Mutating a helical minibinder against an anti-anti-sigma factor

The starting design is a 63-residue minibinder with three helices, and its target is an anti-anti-sigma factor from Thermomonosporaceae. All structures and binding effects described here are computed, not measured.

Target sequence: MEVNPEFDDGILKIVRTFEPEGLRVEGELDAARHSVFAEQLRRLRSGRNVHLDLSRLGFIDLGGLHLLAKHATRLPADAALVLDHLSPDVESVIDMVGWHRLPGLARGRRLAETGGNA

Starting design: SEEDKKELKELQDENAEAVMNGESDEEVYEILIKIIEILLKIIPSEKKKKILRKRGRKLKGYI

A model of the two together, with the target as the first chain:
């Protein structure tokens, strides 16, 4: 259980996770937090799948999603940025801007486990 | 409209290619702004439009 967050300013909280390796992102990821979030993505190991737990994400803007898309395309060909607990609203936005087909950006486990094709 | 849907598809493809090719943030953001403009015309729900505007806020000023 991670007790010390990598970042917490009362609006955005980023916690390192293990098994699988990744981050849990909580709260709101807006323009003011893009720099710190980009740094946390850069610190993730690049040779393996990396998971983002989005179950507690309340909001993300298009700039934040762009950071995810860029990171995913820069991973090795056999690794992916896996989005766990991706909300339908955010999934729809990814689809509407055309990033659902990016190699390296994958959907992971969802709370409801419904087979959705976005 | 059919013209809007066609333009949206072309922009979506352009956007994906820009990211895959490592184009600058400015180039990607310009495409995103055009996509948002079309989506605001197509989406009937005012609630969804409001959220979309919030997600696209400050694209021009963000670097």
């Amino acid at each position: 259980m991670e007790v010390n967050p990598e970042f917490d300013d009362g609006i955005l909280k980023i916690v390192r996770t293990f098994e699988p390796e990744g981050l849990r992102v909580e709260g709101e990821l807006d323009a003011a937090r893009h720099s710190v979030f980009a740094e946390q993505l850069r610190r993730l190991r690049s040779g393996r799948n990396v998971h983002l737990d989005l179950s507690r994400l309340g909001f993300i803007d298009l700039g934040g999603l762009h950071l995810l898309a860029k990171h995913a395309t820069r991973l090795p060909a056999d690794a992916a940025l896996v989005l766990d607990h991706l909300s339908p609203d955010v999934e729809s936005v990814i689809d509407m801007v055309g990033w659902h087909r990016l190699p390296g950006l994958a959907r992971g486990r969802r709370l409801a486990e419904t087979g959705g094709n976005a | 409209s059919e013209e809007d849907k066609k333009e949206l598809k072309e922009l979506q493809d352009e956007n994906a290619e820009a990211v895959m090719n490592g184009e600058s943030d400015e180039e990607v953001y310009e495409i995103l702004i055009k996509i948002i403009e079309i989506l605001l015309k197509i989406i009937p729900s005012e609630k969804k439009k409001k959220i979309l505007r919030k997600r696209g806020r400050k694209l021009k000023g963000y670097i």

Binder helix 1 lies against the target's M96, V97, W99 and L102, with Q12 and N15 hydrogen bonding to the target backbone. Helix 2 sets L32, I35, I36 and L39 against a hydrophobic patch formed by the target's L62, M96, V97 and W99, while its D25 makes a salt bridge with target K70. Helix 3 meets the target loop around F59, where binder R55 hydrogen bonds to the backbone. Each step mutates the running best, initially this design.

Step 1. The I35->V + L39->K + R55->H variant is predicted to bind the target far less avidly than the running best. Binder V35 shifts from target V97 to M96, and K39 brings a charge beside that nonpolar methionine. H55 touches target L62 but loses arginine's backbone hydrogen bonds and its contacts with F59 and V93. Lost anchoring and a misplaced charge may both contribute. The starting design stays.

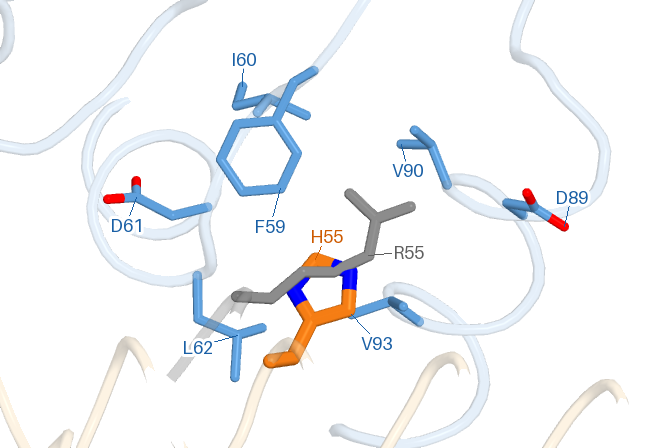
Binder R55->H near target F59, I60, L62 and V93, with the old side chain gray, the new one orange and target residues blue. Only one of the repeated predictions is pictured each time, with dashes for its possible hydrogen bonds; the text goes by what most predictions agree on, which may be fewer bonds.

Step 2. Computed for V19->F + R55->W: much weaker binding to the target. The model cannot place this variant reliably, so its contacts are unknown. Binder V19 sat among the target's A69, K70, W99 and L102, where a ring may not fit, and tryptophan is a bulky substitute for the flexible R55. Neither mutation is kept.

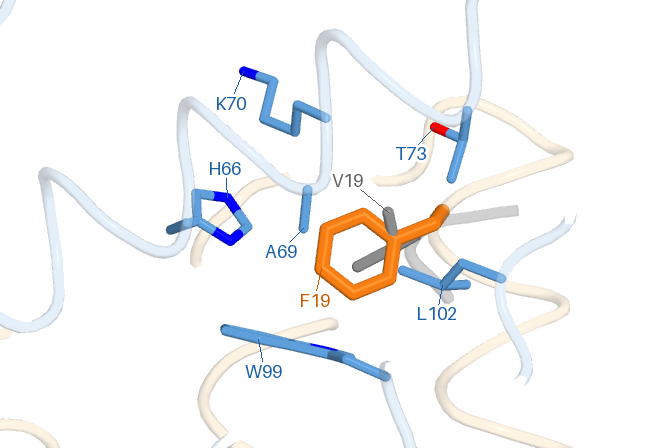
Binder V19->F beside target A69, K70, W99 and L102.

Step 3. Per the run, V28->S + Y29->E + L32->A appears to compromise predicted binding severely. Again no dependable arrangement emerges. Binder V28 and Y29 rested against target H66, and L32 against V97 and W99. Smaller or more polar replacements plausibly strip helix 2 of its hydrophobic footing, and all are dropped.

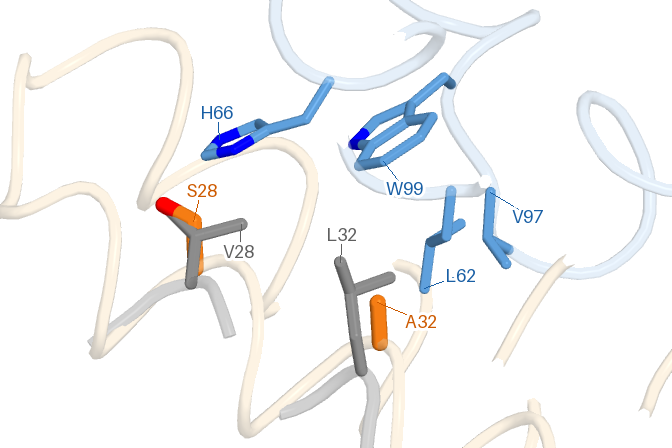
Binder L32->A and V28->S near target L62, H66, V97 and W99.

Step 4. It seems from the prediction that the L32->E + R55->K + Y62->E variant binds much less strongly than the running best. Its placement is uncertain. Binder E32 would put a carboxylate against the target's V97 and W99, a likely penalty, while K55 offers fewer hydrogen bond donors than arginine. Binder Y62 only grazed target A31 and H34. The running best is unchanged.

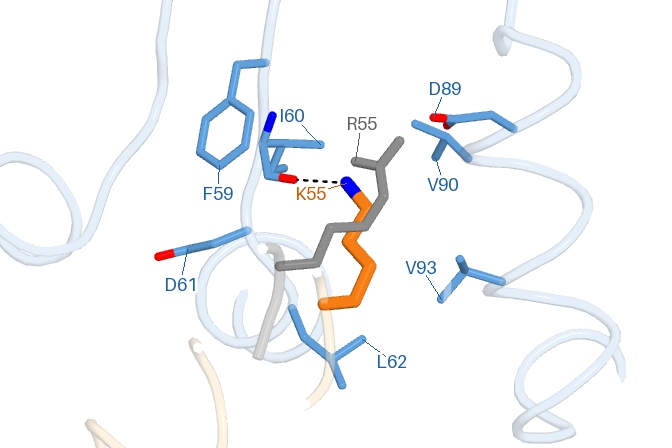
Binder R55->K near target F59, I60, D61 and L62.

Step 5. Note: L8->M + L39->Y + K54->G is expected to weaken the complex greatly. Binder positions 8 and 39 meet target M96 much as before, but G54 loses lysine's contact with F59. Binder R55 also releases target F59 and the I60 backbone, although R57 picks up F59 and a salt bridge with target E28. Glycine may loosen helix 3, since it favors helices poorly. The variant is set aside.

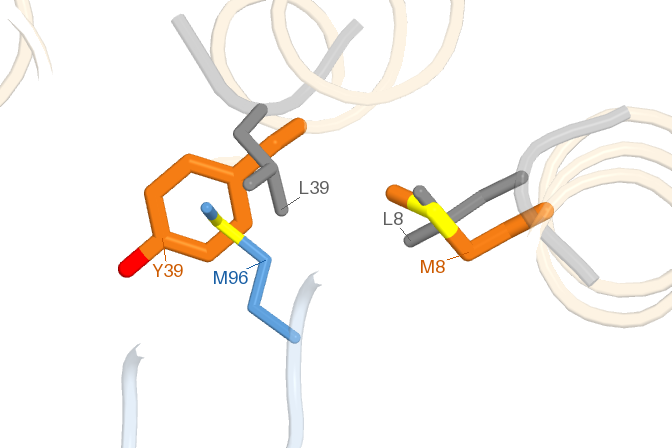
Binder L39->Y and L8->M beside target M96.

Step 6. D25->F + I35->G + K54->Q: a much worse binder, by prediction. With no trustworthy model of the complex, only the old contacts offer clues. Binder F25 cannot form a salt bridge with target K70, G35 removes the side chain covering V97, and Q54 alters the residue lying on F59. None is carried forward.

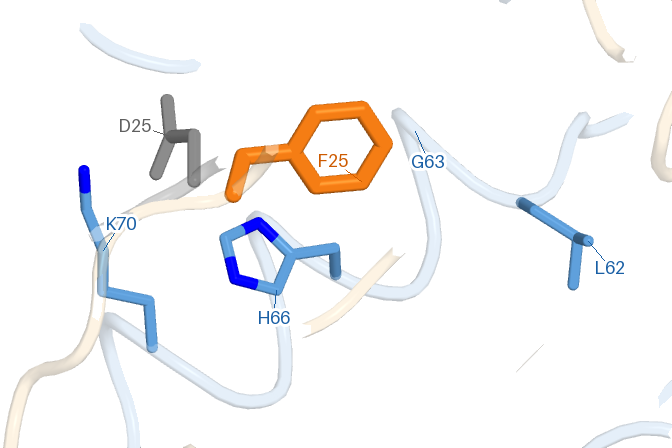
Binder D25->F near target H66 and K70.

Step 7. The N15->L + R55->Q variant is predicted to bind more avidly than the running best. Binder L15 trades a hydrogen bond to the target's V97 backbone for nonpolar contact with V97, and still touches W99. Q55 hydrogen bonds to the backbone of target I60 and L62, and its amide, which can both donate and accept, seems well suited to this loop. Elsewhere, binder L32 reaches target L62 and K47 pairs with target D89. The two mutations share the credit, and the variant becomes the running best.

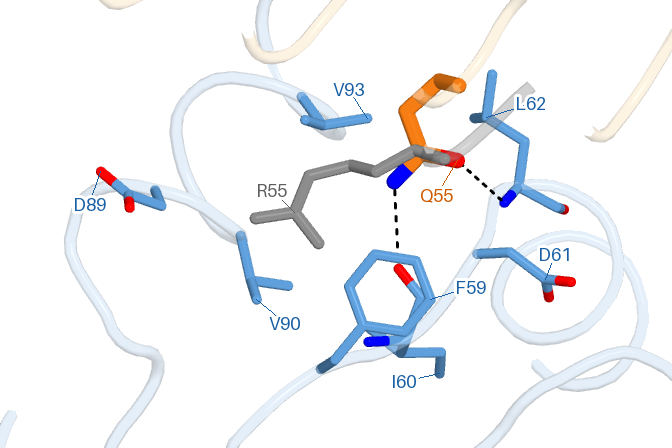
Binder R55->Q beside target I60, D61, L62 and V93.

Step 8. Computed for D25->F + I36->Y + L59->I: far weaker binding. Binder F25 exchanges the salt bridge with target K70 for contact with H66. Y36 and I59 both still touch target L62, but binder L32 loses that leucine and I35 loses V97. The reshaped side chains may push helix 2 out of position. The step 7 design stays.

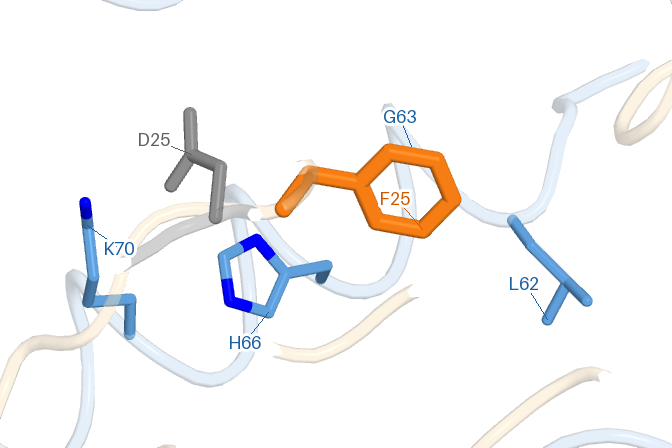
Binder D25->F near target L62, G63, H66 and K70.

Step 9. In the modelling, Q12->N + D25->S appears to compromise binding heavily. Binder Q12 hydrogen bonded to the backbone of target M96 and lay against V97 and G98. Asparagine, one carbon shorter, only brushes them, which suggests that reach matters here. Binder S25 also gives up the salt bridge with target K70. Both are discarded.

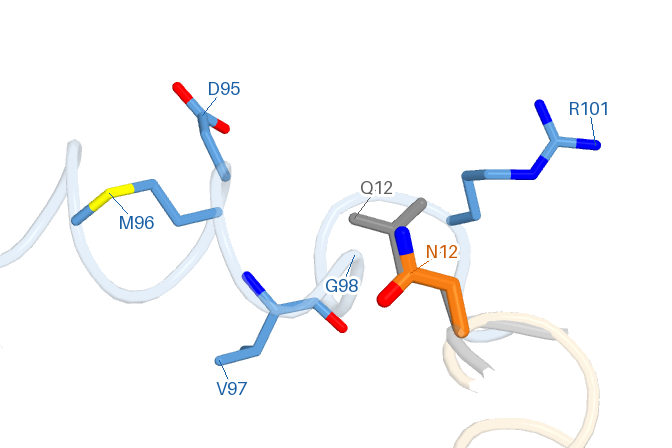
Binder Q12->N beside target M96, V97 and G98.

Step 10. It seems that the M20->I + L39->K + L59->W variant binds far less strongly than the running best, as computed. Binder I20 swaps target T73 for L102 while keeping P103, and W59 spreads from L62 onto G63 and H66. Yet binder L32 and I35 slip off target L62 and V97, K39 puts a charge by M96, and binder K9 approaches the like-charged target R101. The larger footprint of tryptophan apparently cannot compensate, and nothing is kept.

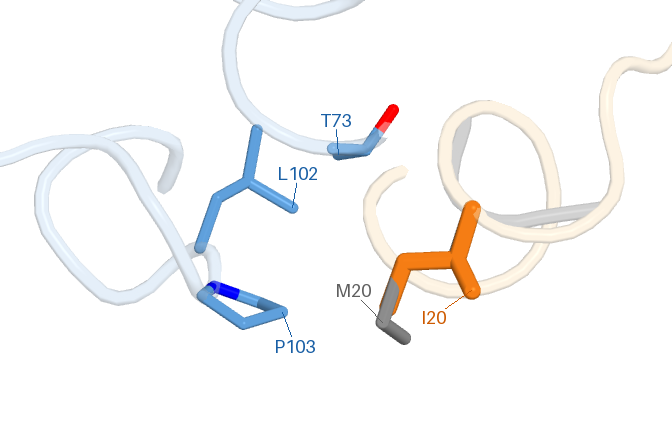
Binder M20->I near target T73, L102 and P103.

Step 11. Note: Q12->R + K47->H + I51->L is expected to strengthen the complex. The long side chain of binder R12 preserves the hydrogen bond to the target's M96 backbone and the contacts with V97 and G98. H47 meets target D89 through a hydrogen bond in place of a salt bridge. L51 keeps D89 and adds V93, perhaps because leucine branches farther from the backbone. No single cause is isolated, and all three join the running best.

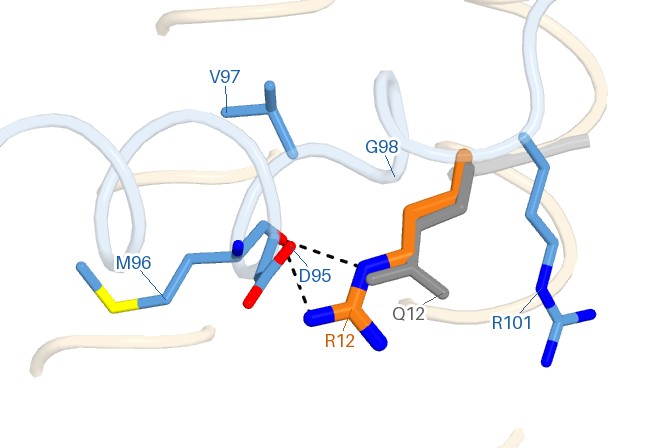
Binder Q12->R beside target M96, V97 and G98.

Step 12. L15->S + A16->I + Y62->Q: a better binder, by prediction. Binder S15 replaces nonpolar contacts with a hydrogen bond to target W99. I16 lies against target R101 and L102, where alanine scarcely reached L102. Q62 leaves target H34, keeps A31 and hydrogen bonds to D61. Binder D13 also gains a salt bridge with target R101. Fuller packing and new polar partners could each help, and all three mutations are carried forward.

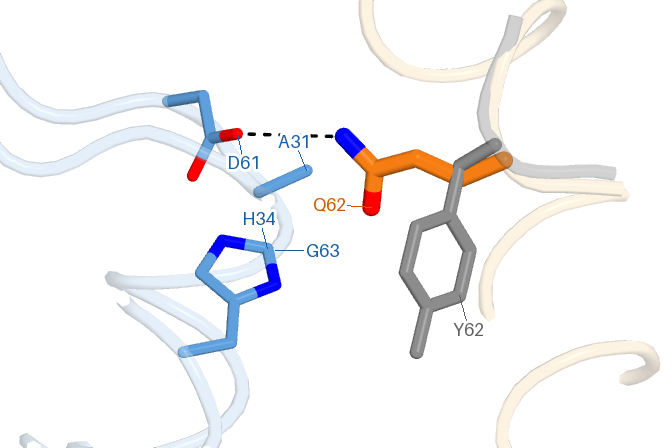
Binder Y62->Q near target A31, H34 and D61.

Step 13. The K58->F + L59->Y variant is predicted to bind far less avidly than the running best. Binder F58 still touches target F59 and D61, and Y59 still touches L62, but binder Q62 loses its hydrogen bond to D61. That small change hardly explains so large a drop, though adjacent rings may crowd the loop. The step 12 design stays.

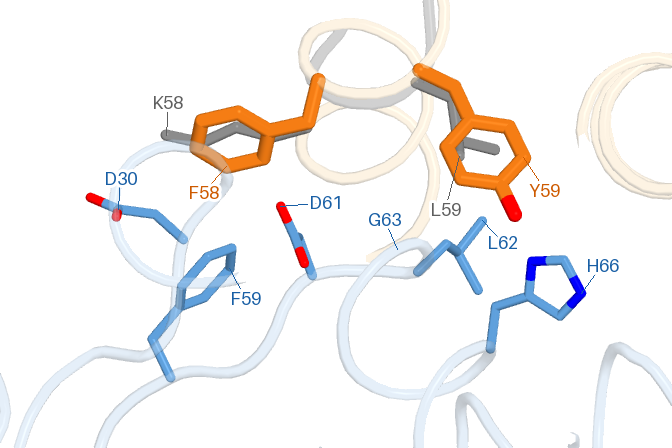
Binder K58->F and L59->Y near target F59, D61 and L62.

Step 14. Computed for K5->E + S15->N + D25->A: essentially unaltered binding. Binder position 5 has no lasting contact either way. N15 keeps the hydrogen bond to target W99 and adds one to the V97 backbone, while A25 loses the salt bridge with K70. Either these effects cancel or the bridge matters little, so its loss need not explain steps 6, 8 and 9. The running best is retained.

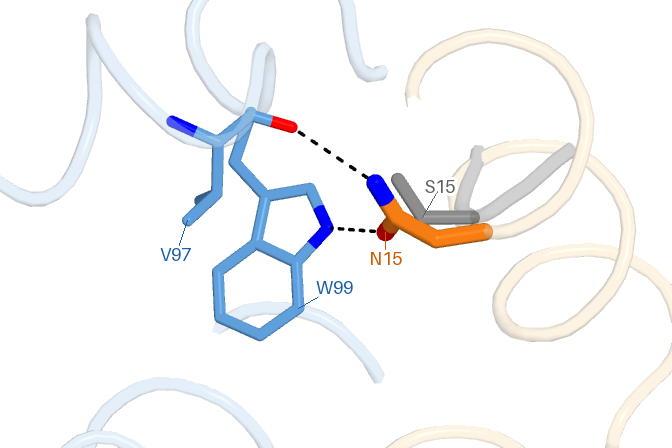
Binder S15->N beside target V97 and W99.

Step 15. In the modelling, L32->Q + L51->N appears to compromise binding. Binder Q32 contacts target L62, V97 and W99 just as leucine did, but places a polar amide in that hydrophobic patch. N51 pulls back from target D89 and V93. The cost of shielding polar groups from water is a plausible cause, and both leucines stay.

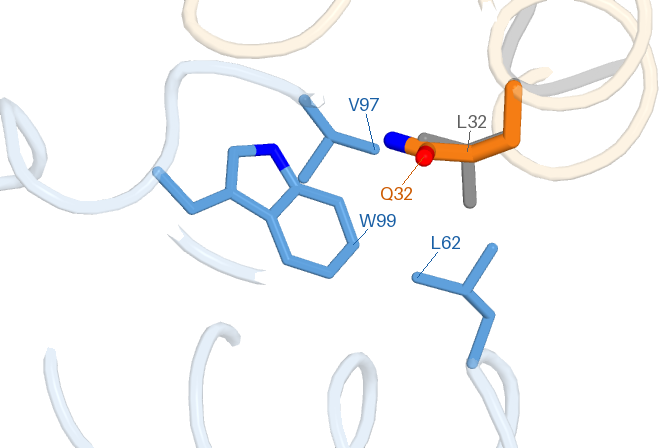
Binder L32->Q among target L62, V97 and W99.

Step 16. It seems from the prediction that the M20->L + L32->F + I35->D variant binds less strongly than the running best. Binder L20 keeps target P103 and adds T73, and F32 retains leucine's partners. D35 largely loses target V97 and carries a charge to a nonpolar surface. Aspartate is the likeliest cause, although the bulk of F32 may contribute. The variant is dropped.

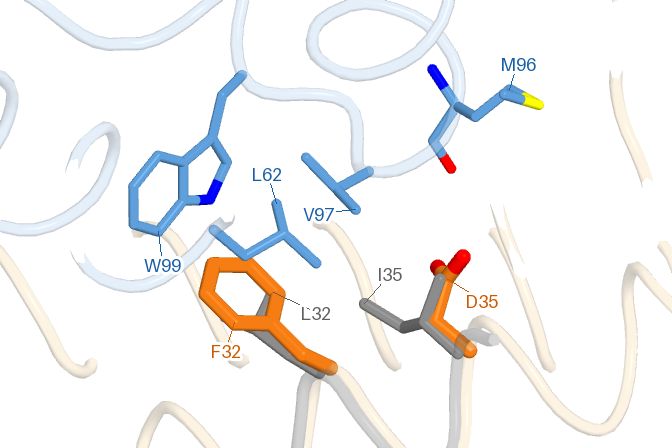
Binder L32->F and I35->D near target L62, M96, V97 and W99.

Step 17. Note: L39->Y + L51->V + K58->L is expected to leave the complex about as strong as before. Binder Y39 stays on target M96, V51 only skims D89 and V93, and L58 keeps F59 but loses D61. Binder S15 gains a hydrogen bond to the target's V97 backbone. This apparent tolerance hints that K54->G mattered more than L39->Y in step 5, and L32->Q more than the lost contacts at position 51 in step 15. The running best does not change.

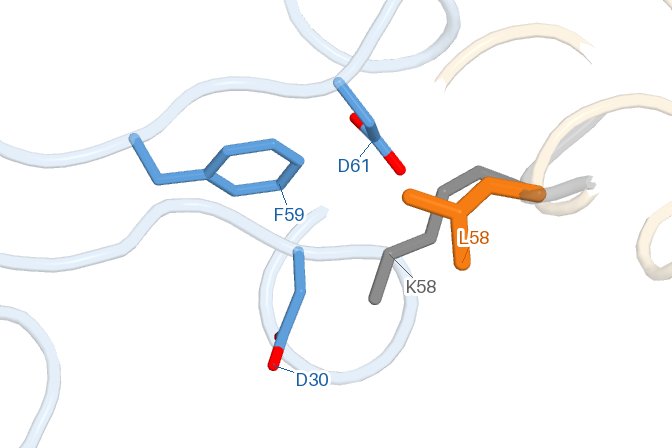
Binder K58->L near target D30, F59 and D61.

The overall best is the step 12 design, which is confidently placed and predicted to bind far better than the start. Its net mutations are Q12->R + N15->S + A16->I + K47->H + I51->L + R55->Q + Y62->Q.

Final design: SEEDKKELKELRDESIEAVMNGESDEEVYEILIKIIEILLKIIPSEHKKKLLRKQGRKLKGQI

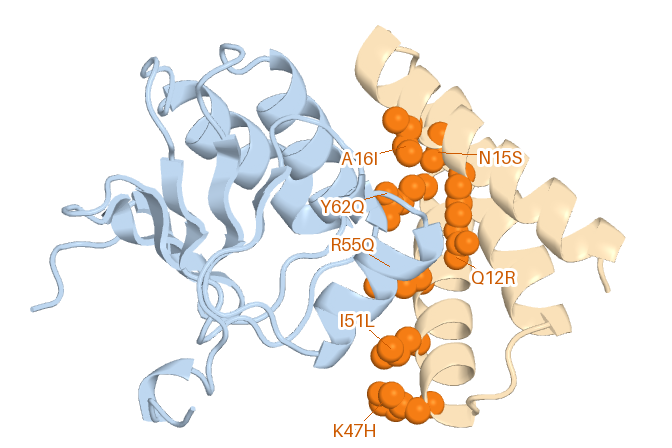
The final complex, with the target pale blue, the binder pale orange and side chains that differ from the start as orange spheres.

The predictions favor a hydrophobic center ringed by hydrogen bonds, though every mutation was tested in combination. Binder L32, I35, L39 and L59 cover the target's L62, M96, V97 and W99, and aliphatic side chains are the best supported choice, with tyrosine apparently tolerated at 39. On helix 1, the favored arrangement is a long hydrogen bond donor at 12 for the target's M96 backbone, serine or asparagine at 15 for W99, and isoleucine at 16 and valine at 19 against L102. On helix 3, it is glutamine at 55 and 62 for the target's I60 to L62 loop, with H47 and L51 facing target D89 and V93.

The predictions disfavor variants with polar or charged residues at binder positions 32 and 35, lysine at 39, a shortened side chain at 12, glycine within the contacting helices, or aromatic rings at 19, 55 and 59. The salt bridge from binder D25 to target K70 looks more negotiable than the hydrophobic center.